The target is an Hpt domain protein from Bermanella: MSSIDQHQMSELKEIMEDDFQDLIDTYLRDTERKLSDIQQALDAGDSQKVGELAHSLKGASANICALPLSELCATLERQGKSNDLQSSPQILQSIQTEYQSVKTALNQL

The starting binder is a nanobody, numbered sequentially along its chain: QVKLQQSGGGLVQPGGSLRLSCAASESTDGFVYMGWYRQAPGNQRELVATITSKGRTKYADSVKGRFTISRDNAKNTVYLQMNNLEPGDTAVYYCNLFAWSEDEGFQDYWGQGTQVTVSS

Structure prediction before any mutation:
Amino acid sequence: MSSIDQHQMSELKEIMEDDFQDLIDTYLRDTERKLSDIQQALDAGDSQKVGELAHSLKGASANICALPLSELCATLERQGKSNDLQSSPQILQSIQTEYQSVKTALNQL
Amino acid sequence: QVKLQQSGGGLVQPGGSLRLSCAASESTDGFVYMGWYRQAPGNQRELVATITSKGRTKYADSVKGRFTISRDNAKNTVYLQMNNLEPGDTAVYYCNLFAWSEDEGFQDYWGQGTQVTVSS
């Protein structure tokens, strides 16, 4: 599965027209901020905050048609909600890797 | 959570008019666009009209010139004025809100659906 579903993205681009790049820039800026916040929450052991931030990224990624990234965020969300962060650093690393793929794909649109 | 409450709709003869309304239960500070989709039995949901936060409107070719989307920001409400209705406009109409917030990121909300029936 590609990092971005191009059929769904085509519809979004058609709706937004000239405003599409602003939408993309908002997503990228918001996501980078929240990835930093997730790392800080993990370092503090704050599982509730990890779950909340992951939930937000899950929704945002799904709505920008980045479904593989959204699924990784769902995994981190579940770990935060179950107060079990043992494998969360590895999931966050996977999220950051997939985010770079998404970022590259979005910048080539 | 934001909820979208739709109203309007109903039965109308060909050539008639209806106005659909969709009110958000609370302000969405960063709405990106609102819109209307419709779904007839056996068909996929199709885009009818959208309005972006900057006021840009788009319409499906099949409704252009007959339907008008507008928004009342103070009431968090979007409207679809449907004129010169045709039997092919018969469908369930769904309101859609696509929004962004710092707390929740991008969010996609849908109304409950409103039946529009155009028949003689």

Every structure and effect described here comes from computation, and none has been confirmed by experiment.

In CDR3, the binder's Glu104, Gly105 and Asp108 only graze the target, around Lys34, Ser56, Ala60 and Asn63. Is predicted binding worse or better with E104S/G105Q/D108E? Worse, and the model cannot place this design reliably. Glycine allows backbone shapes that glutamine resists, so the loop may be strained, but no single substitution can be blamed.

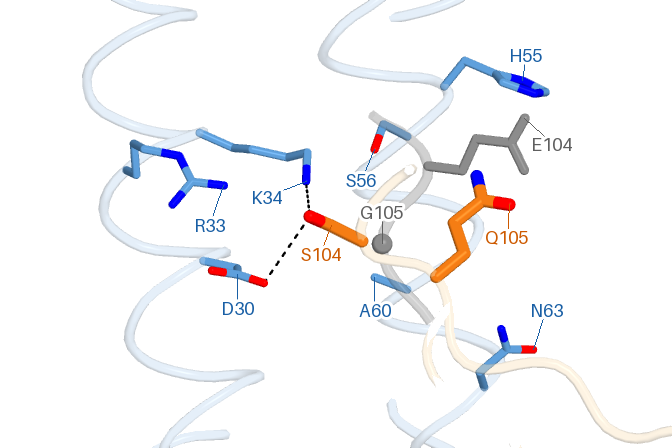
G105Q and E104S near the target's Lys34, Ser56 and Ala60, with old side chains gray, new ones orange and target residues blue. Each close-up shows one of several predicted models, with close polar atoms joined by dashes; the text follows the consensus of the predictions, so the two can differ.

The binder's Tyr33 in CDR1 rests on the target's Ile15, while Lys58 in CDR2 lies against Glu14 and forms a salt bridge with Glu17. Might Y33D/K58R/G105Y, which also replaces the loop glycine, be expected to bind more poorly? Yes, poorer binding is expected, with no dependable pose. Arginine keeps the positive charge, so aspartate beside a hydrophobic residue and the lost glycine are likelier suspects.

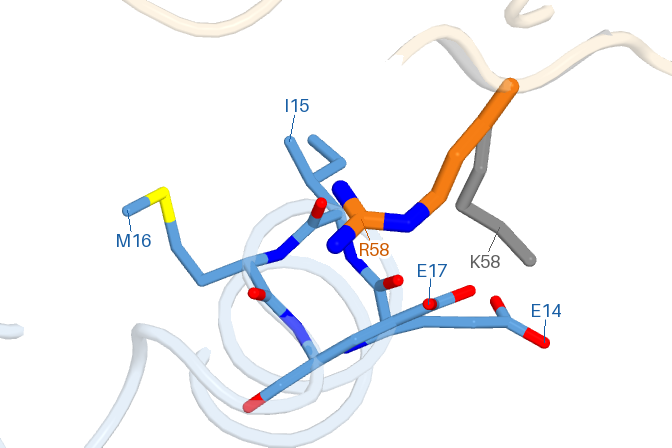
K58R laid onto the earlier pose, near the target's Glu14 and Glu17.

The binder's Phe106 in CDR3 sits against the target's Leu23, Tyr27, Ala60 and Asn63, and its backbone hydrogen-bonds to Asn63. Could F106L give a tighter hold? Yes, a tighter hold is predicted, and this becomes the best design so far. Leucine keeps all these contacts except Tyr27, and the binder's Trp100 now reaches Leu23 and Tyr27. The smaller hydrophobic side chain probably lets the two share this surface more comfortably.

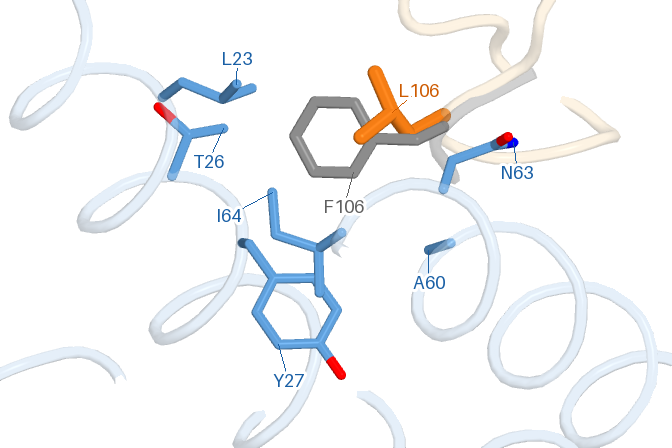
F106L among the target's Leu23, Tyr27, Ala60 and Asn63.

With Leu106 carried forward, is A99L, at a CDR3 position lacking steady target contact, going to bind worse? Yes, worse in the model. Leucine makes no steady contact either, and the binder's Trp100 loses the target's Leu23. The added bulk may disturb the loop indirectly.

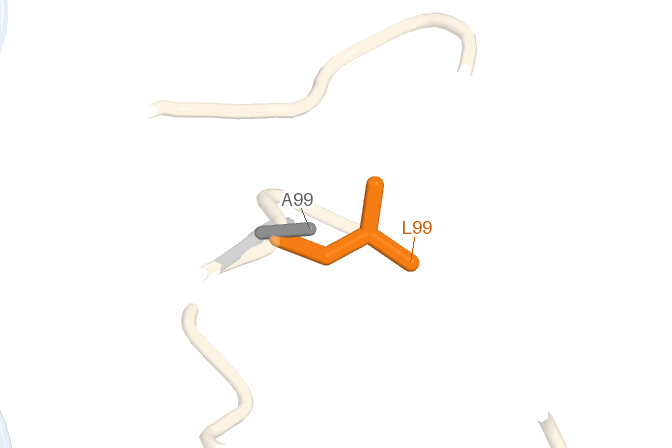
A99L, with no target residue close enough to draw.

Is computed binding worse or better with Y33L, which replaces the binder tyrosine lying on the target's Ile15? Neither; it is about unchanged, and Tyr33 stays. Leucine covers the target's Ile15 and Met16, but the pose shifts, with the binder's Phe31 gaining contacts as Val32 and Thr50 lose theirs. The gains and losses seem to cancel.

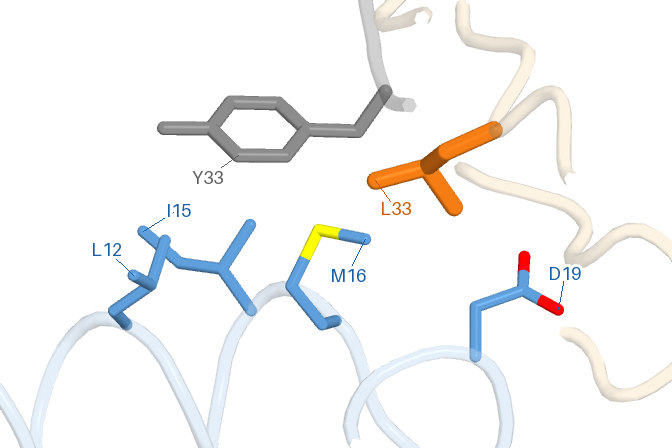
Y33L beside the target's Ile15 and Met16.

The binder's Val32 in CDR1 touches the target's Met16 and Leu23, Phe98 in CDR3 touches Asn63, and Leu106 meets Leu23, Ala60 and Asn63. Might V32A/F98M/L106G be expected to bind more poorly? Yes, much poorer binding is expected, and no trustworthy pose emerges. Shrinking these side chains together plausibly removes too much hydrophobic contact.

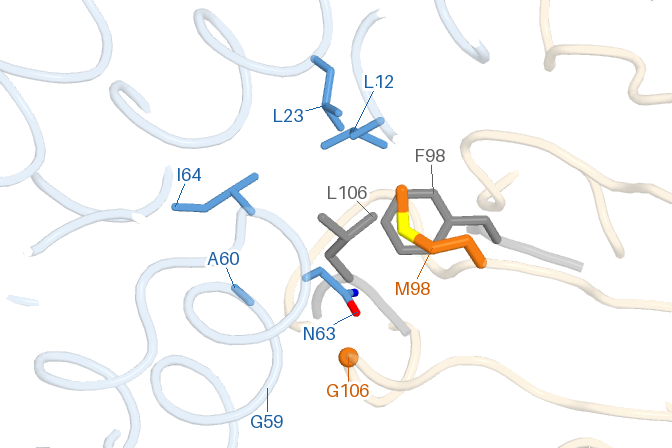
L106G and F98M near the target's Leu23, Ala60 and Asn63.

In CDR2, the binder's Lys54 forms salt bridges with the target's Asp19 and Asp22. Could K54H tighten the hold? No, a far looser hold is predicted. Histidine offers just a hydrogen bond to Asp19, the pose moves, and the binder's Lys58 loses Glu17. This acidic patch appears to need a charge that the shorter, mostly neutral histidine cannot supply.

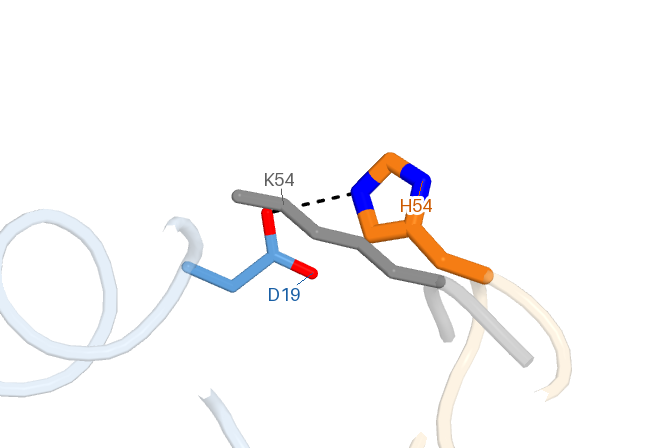
K54H by the target's Asp19, with the old binder laid onto the new pose.

Is V32L, which enlarges the binder valine resting on the target's Met16 and Leu23, going to bind worse? Yes, far worse by prediction. Despite its extra carbon, leucine only brushes those residues, and the binder's Lys54 loses its salt bridge to Asp22. Valine's compact, branched shape seems to matter as well as its hydrophobicity.

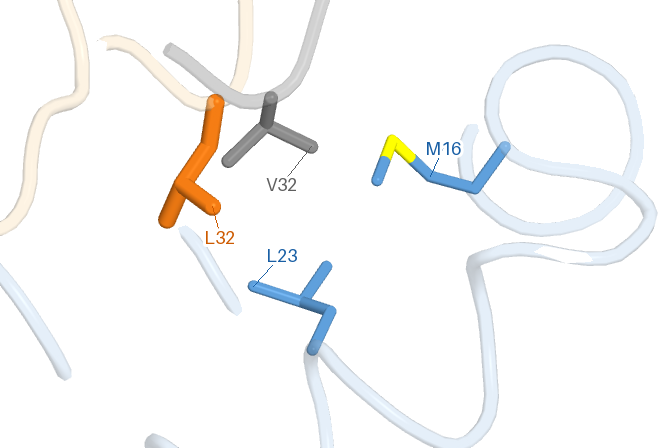
V32L beside the target's Met16 and Leu23.

The binder's Tyr33 covers the target's Ile15, Lys54 pairs with Asp19 and Asp22, and Lys58 pairs with Glu17. Is modelled binding worse or better with Y33I/K54N/K58H? Far worse. In a shifted pose, Ile33 meets Met16, Asn54 hydrogen-bonds to Asp19 and His58 touches Ile15. Losing the lysine salt bridges probably contributes, as with K54H, though the binder's Val32 also loses its contacts.

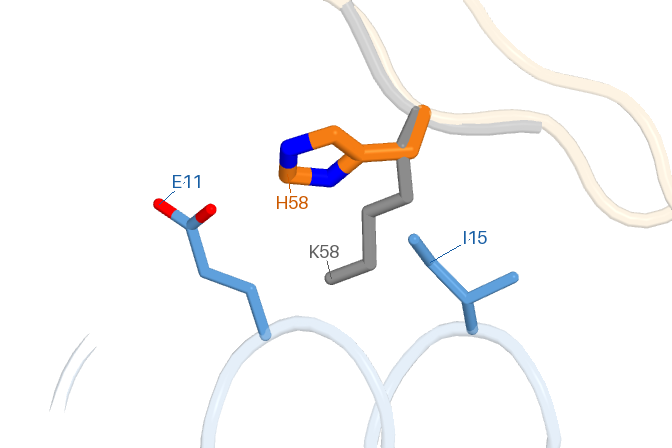
K58H near the target's Glu11 and Ile15, with the old binder laid onto the new pose.

The binder's Trp100 in CDR3 spans the target's Leu23, Thr26, Tyr27 and Asp30, with Leu106 sharing Leu23 and Tyr33 on Ile15. Might Y33F/W100F/L106F be expected to bind more poorly? Yes, much more poorly, and its placement is uncertain. It undoes the helpful F106L and strips polar groups from two rings, and these effects cannot be separated.

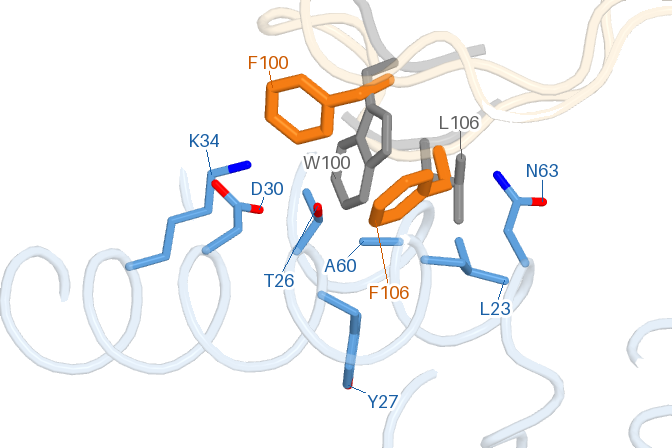
L106F and W100F near the target's Leu23, Thr26, Tyr27 and Asp30.

The binder's Lys58 pairs with the target's Glu17, Trp100 spreads over residues from Leu23 to Asp30, and Glu104 hydrogen-bonds to His55. Could K58Y/W100Y/E104Q give a tighter hold? Yes, a much tighter hold is predicted, making this the best design so far.

The pose shifts: Tyr58 lies across the target's Glu11, Glu14 and Ile15, Tyr100 keeps only Thr26, and Gln104 skims Lys34 and Ser56. The binder's Tyr33 moves to Met16 and hydrogen-bonds to Asn63, while Leu106 gains backbone hydrogen bonds to Asp30, Lys34 and Ser56. A broad ring on the helix and a reseated CDR3 may outweigh the lost salt bridges, but the three substitutions share the credit and go forward together.

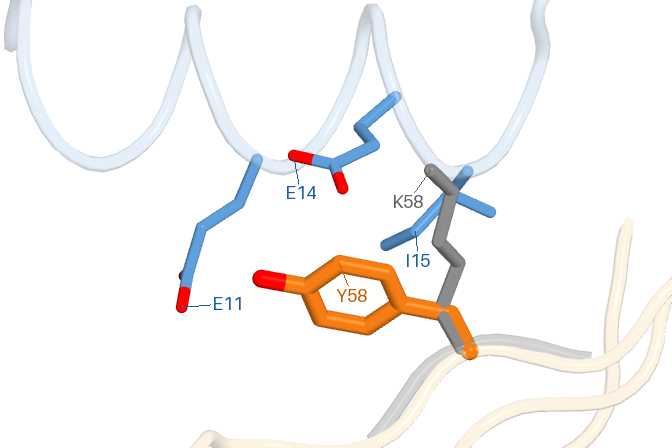
K58Y against the target's Glu11, Glu14 and Ile15, with the old binder laid onto the new pose.

In this arrangement, the binder's Arg56 in CDR2 forms a salt bridge with the target's Glu17, Phe98 contacts Ala60 and Asn63, and Asp108 touches Gly59 and hydrogen-bonds to Asn63. Is R56M/F98W/D108E going to bind worse? Yes, far worse in the prediction, which settles on no reliable pose. Methionine cannot pair with Glu17, and the two larger side chains may crowd Asn63.

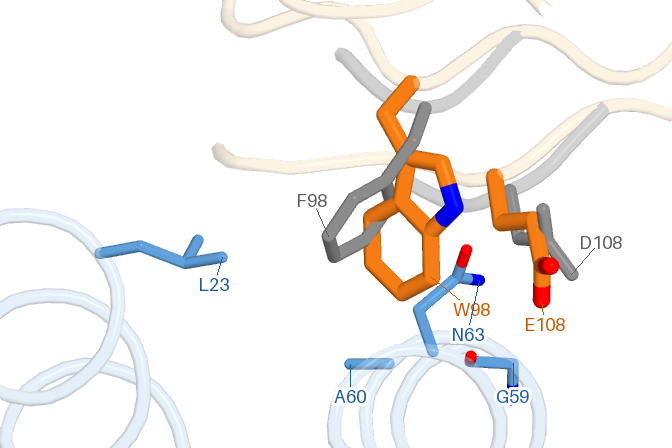
F98W and D108E laid onto the earlier pose, near the target's Gly59, Ala60 and Asn63.

The binder's Tyr100 touches the target's Thr26, Gly105 grazes Asp30 and Lys34, and Leu106 nestles among Thr26, Tyr27, Asp30 and Ala60. Is predicted binding worse or better with Y100Q/G105D/L106H? Far worse. The binder shifts, with Gln100 hydrogen-bonding to the Leu23 backbone and Asp105 to His55. His106 keeps only Ala60 and trades leucine's backbone bonds for one to Asn63. The new polar contacts apparently cannot replace the previous fit.

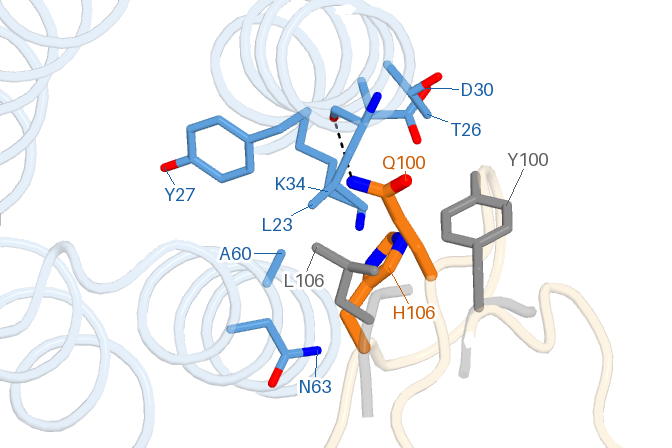
L106H and Y100Q near the target's Leu23, Thr26 and Ala60, with the old binder laid onto the new pose.

The binder's Lys54 pairs with the target's Asp19, Tyr58 covers Glu11, Glu14 and Ile15, and Asp108 hydrogen-bonds to Asn63. Might K54H/Y58R/D108L be expected to bind more poorly? Yes, far poorer binding is expected. In an altered pose, Arg58 gains a salt bridge to Glu14 but leaves Glu11 and Ile15, His54 moves to Asp18, and Leu108 hardly reaches Asn63. K54H was already costly alone, so the other two substitutions are hard to judge.

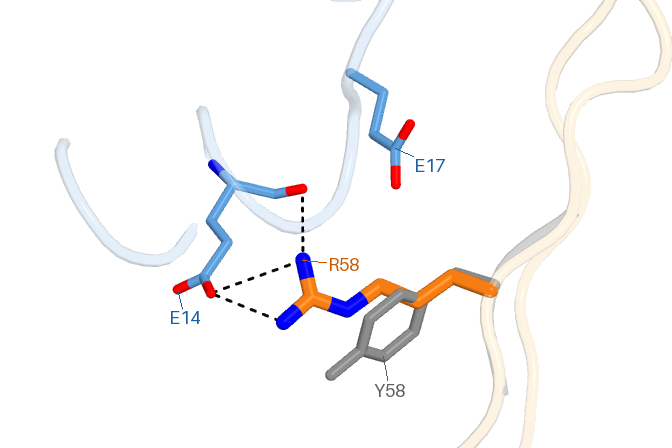
Y58R near the target's Glu14 and Glu17, with the old binder laid onto the new pose.

Could Y58W/F98L/Y100P strengthen the hold, replacing the binder's rings on the target's Glu11, Glu14 and Ile15, on Ala60 and Asn63, and on Thr26, respectively? No, the computed hold is much looser, and the pose is unresolved. Proline may distort CDR3, though oversized tryptophan or the loss of the Phe98 ring could also be responsible.

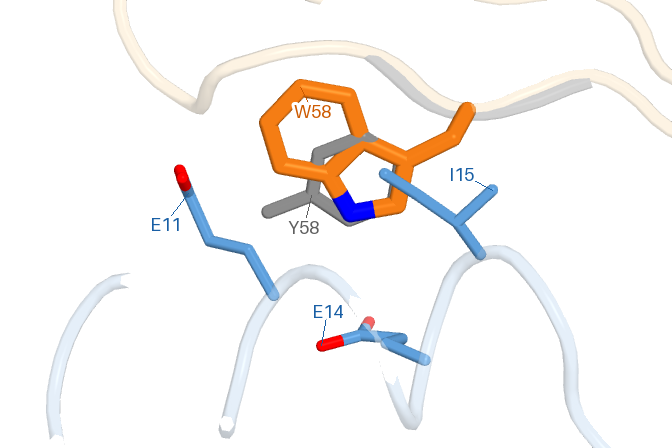
Y58W laid onto the earlier pose, beside the target's Glu11, Glu14 and Ile15.

The binder's Val32 still rests on the target's Met16 and Leu23. Is V32S going to bind worse? Yes, far worse according to the model. Serine makes no steady contact, the binder's Phe31 takes over both partners, and its Thr50 and Thr52 lose Ile15. Together with V32L, this suggests a site that needs both nonpolar character and valine's shape.

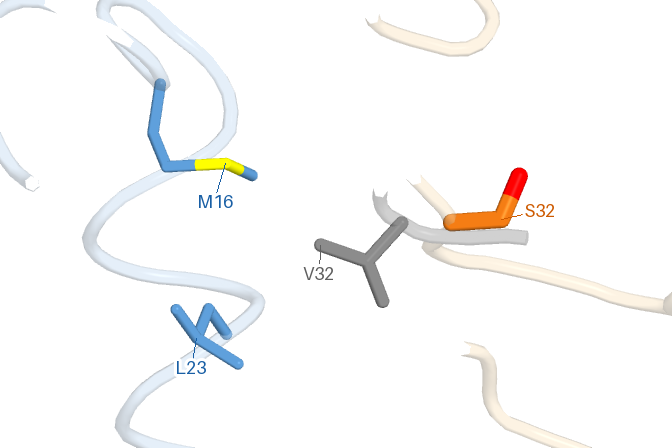
V32S beside the target's Met16 and Leu23.

In CDR3, the binder's Glu102 has only a glancing contact with the target's Arg33. Is predicted binding worse or better with E102Y? Far worse. Tyrosine finds no steady partner, and the contacts do not explain so large a drop. Longer-range attraction between glutamate and Arg33 is one possibility.

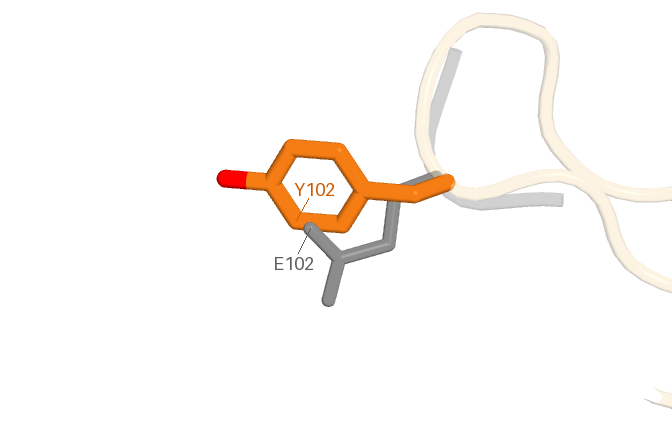
E102Y, with no target residue close enough to draw.

The binder's Leu106 fits among the target's Thr26, Tyr27, Asp30 and Ala60. Might L106K be expected to bind more poorly? Yes, much poorer binding is expected, with no credible pose. Even with Asp30 nearby, burying a charge here, close to the target's Lys34, is probably costly.

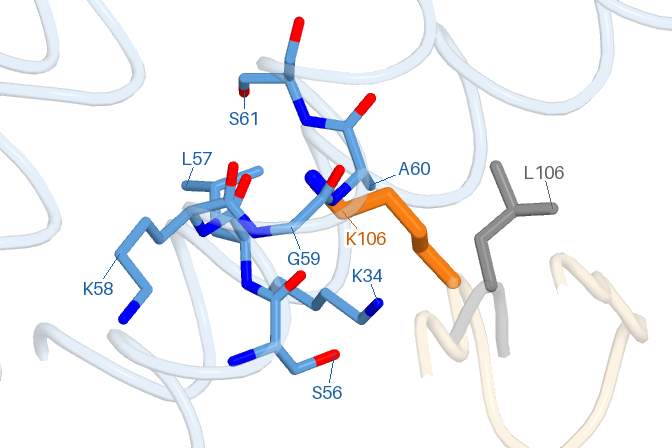
L106K laid onto the earlier pose, near the target's Lys34, Ser56 and Ala60.

The best design overall carries K58Y/W100Y/E104Q/F106L and is predicted to bind far better than the start, with a confidently modelled interface: QVKLQQSGGGLVQPGGSLRLSCAASESTDGFVYMGWYRQAPGNQRELVATITSKGRTYYADSVKGRFTISRDNAKNTVYLQMNNLEPGDTAVYYCNLFAYSEDQGLQDYWGQGTQVTVSS

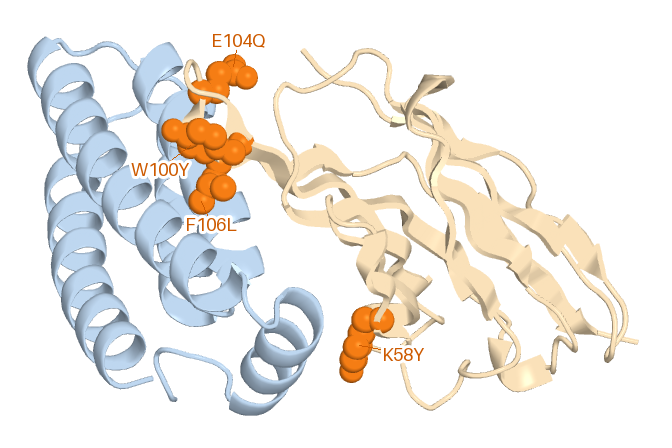
The final complex, with the target pale blue, the binder pale orange and side chains that differ from the start as orange spheres.

The predictions favor well-fitted hydrophobic side chains at two binder positions: valine at 32, on the target's Met16 and Leu23, and leucine at 106, between Tyr27 and Ala60, with its backbone hydrogen-bonded to the target. They also favor positive charge toward the target's acidic residues, with Lys54 facing Asp19 and Arg56 facing Glu17, though only the lysine is tested alone.

Tyr58, lying over the target's Glu11, Glu14 and Ile15, is favored as a set with Tyr100 and Gln104. The binder's Tyr33, Phe98 and Asp108 gather around the target's Asn63, although position 33 tolerates leucine in the earlier pose. The predictions argue against leucine or serine at binder position 32, histidine at 54 and lysine at 106. They also disfavor added bulk at 99 and tyrosine in place of Glu102, even though these positions make little or no contact with the target.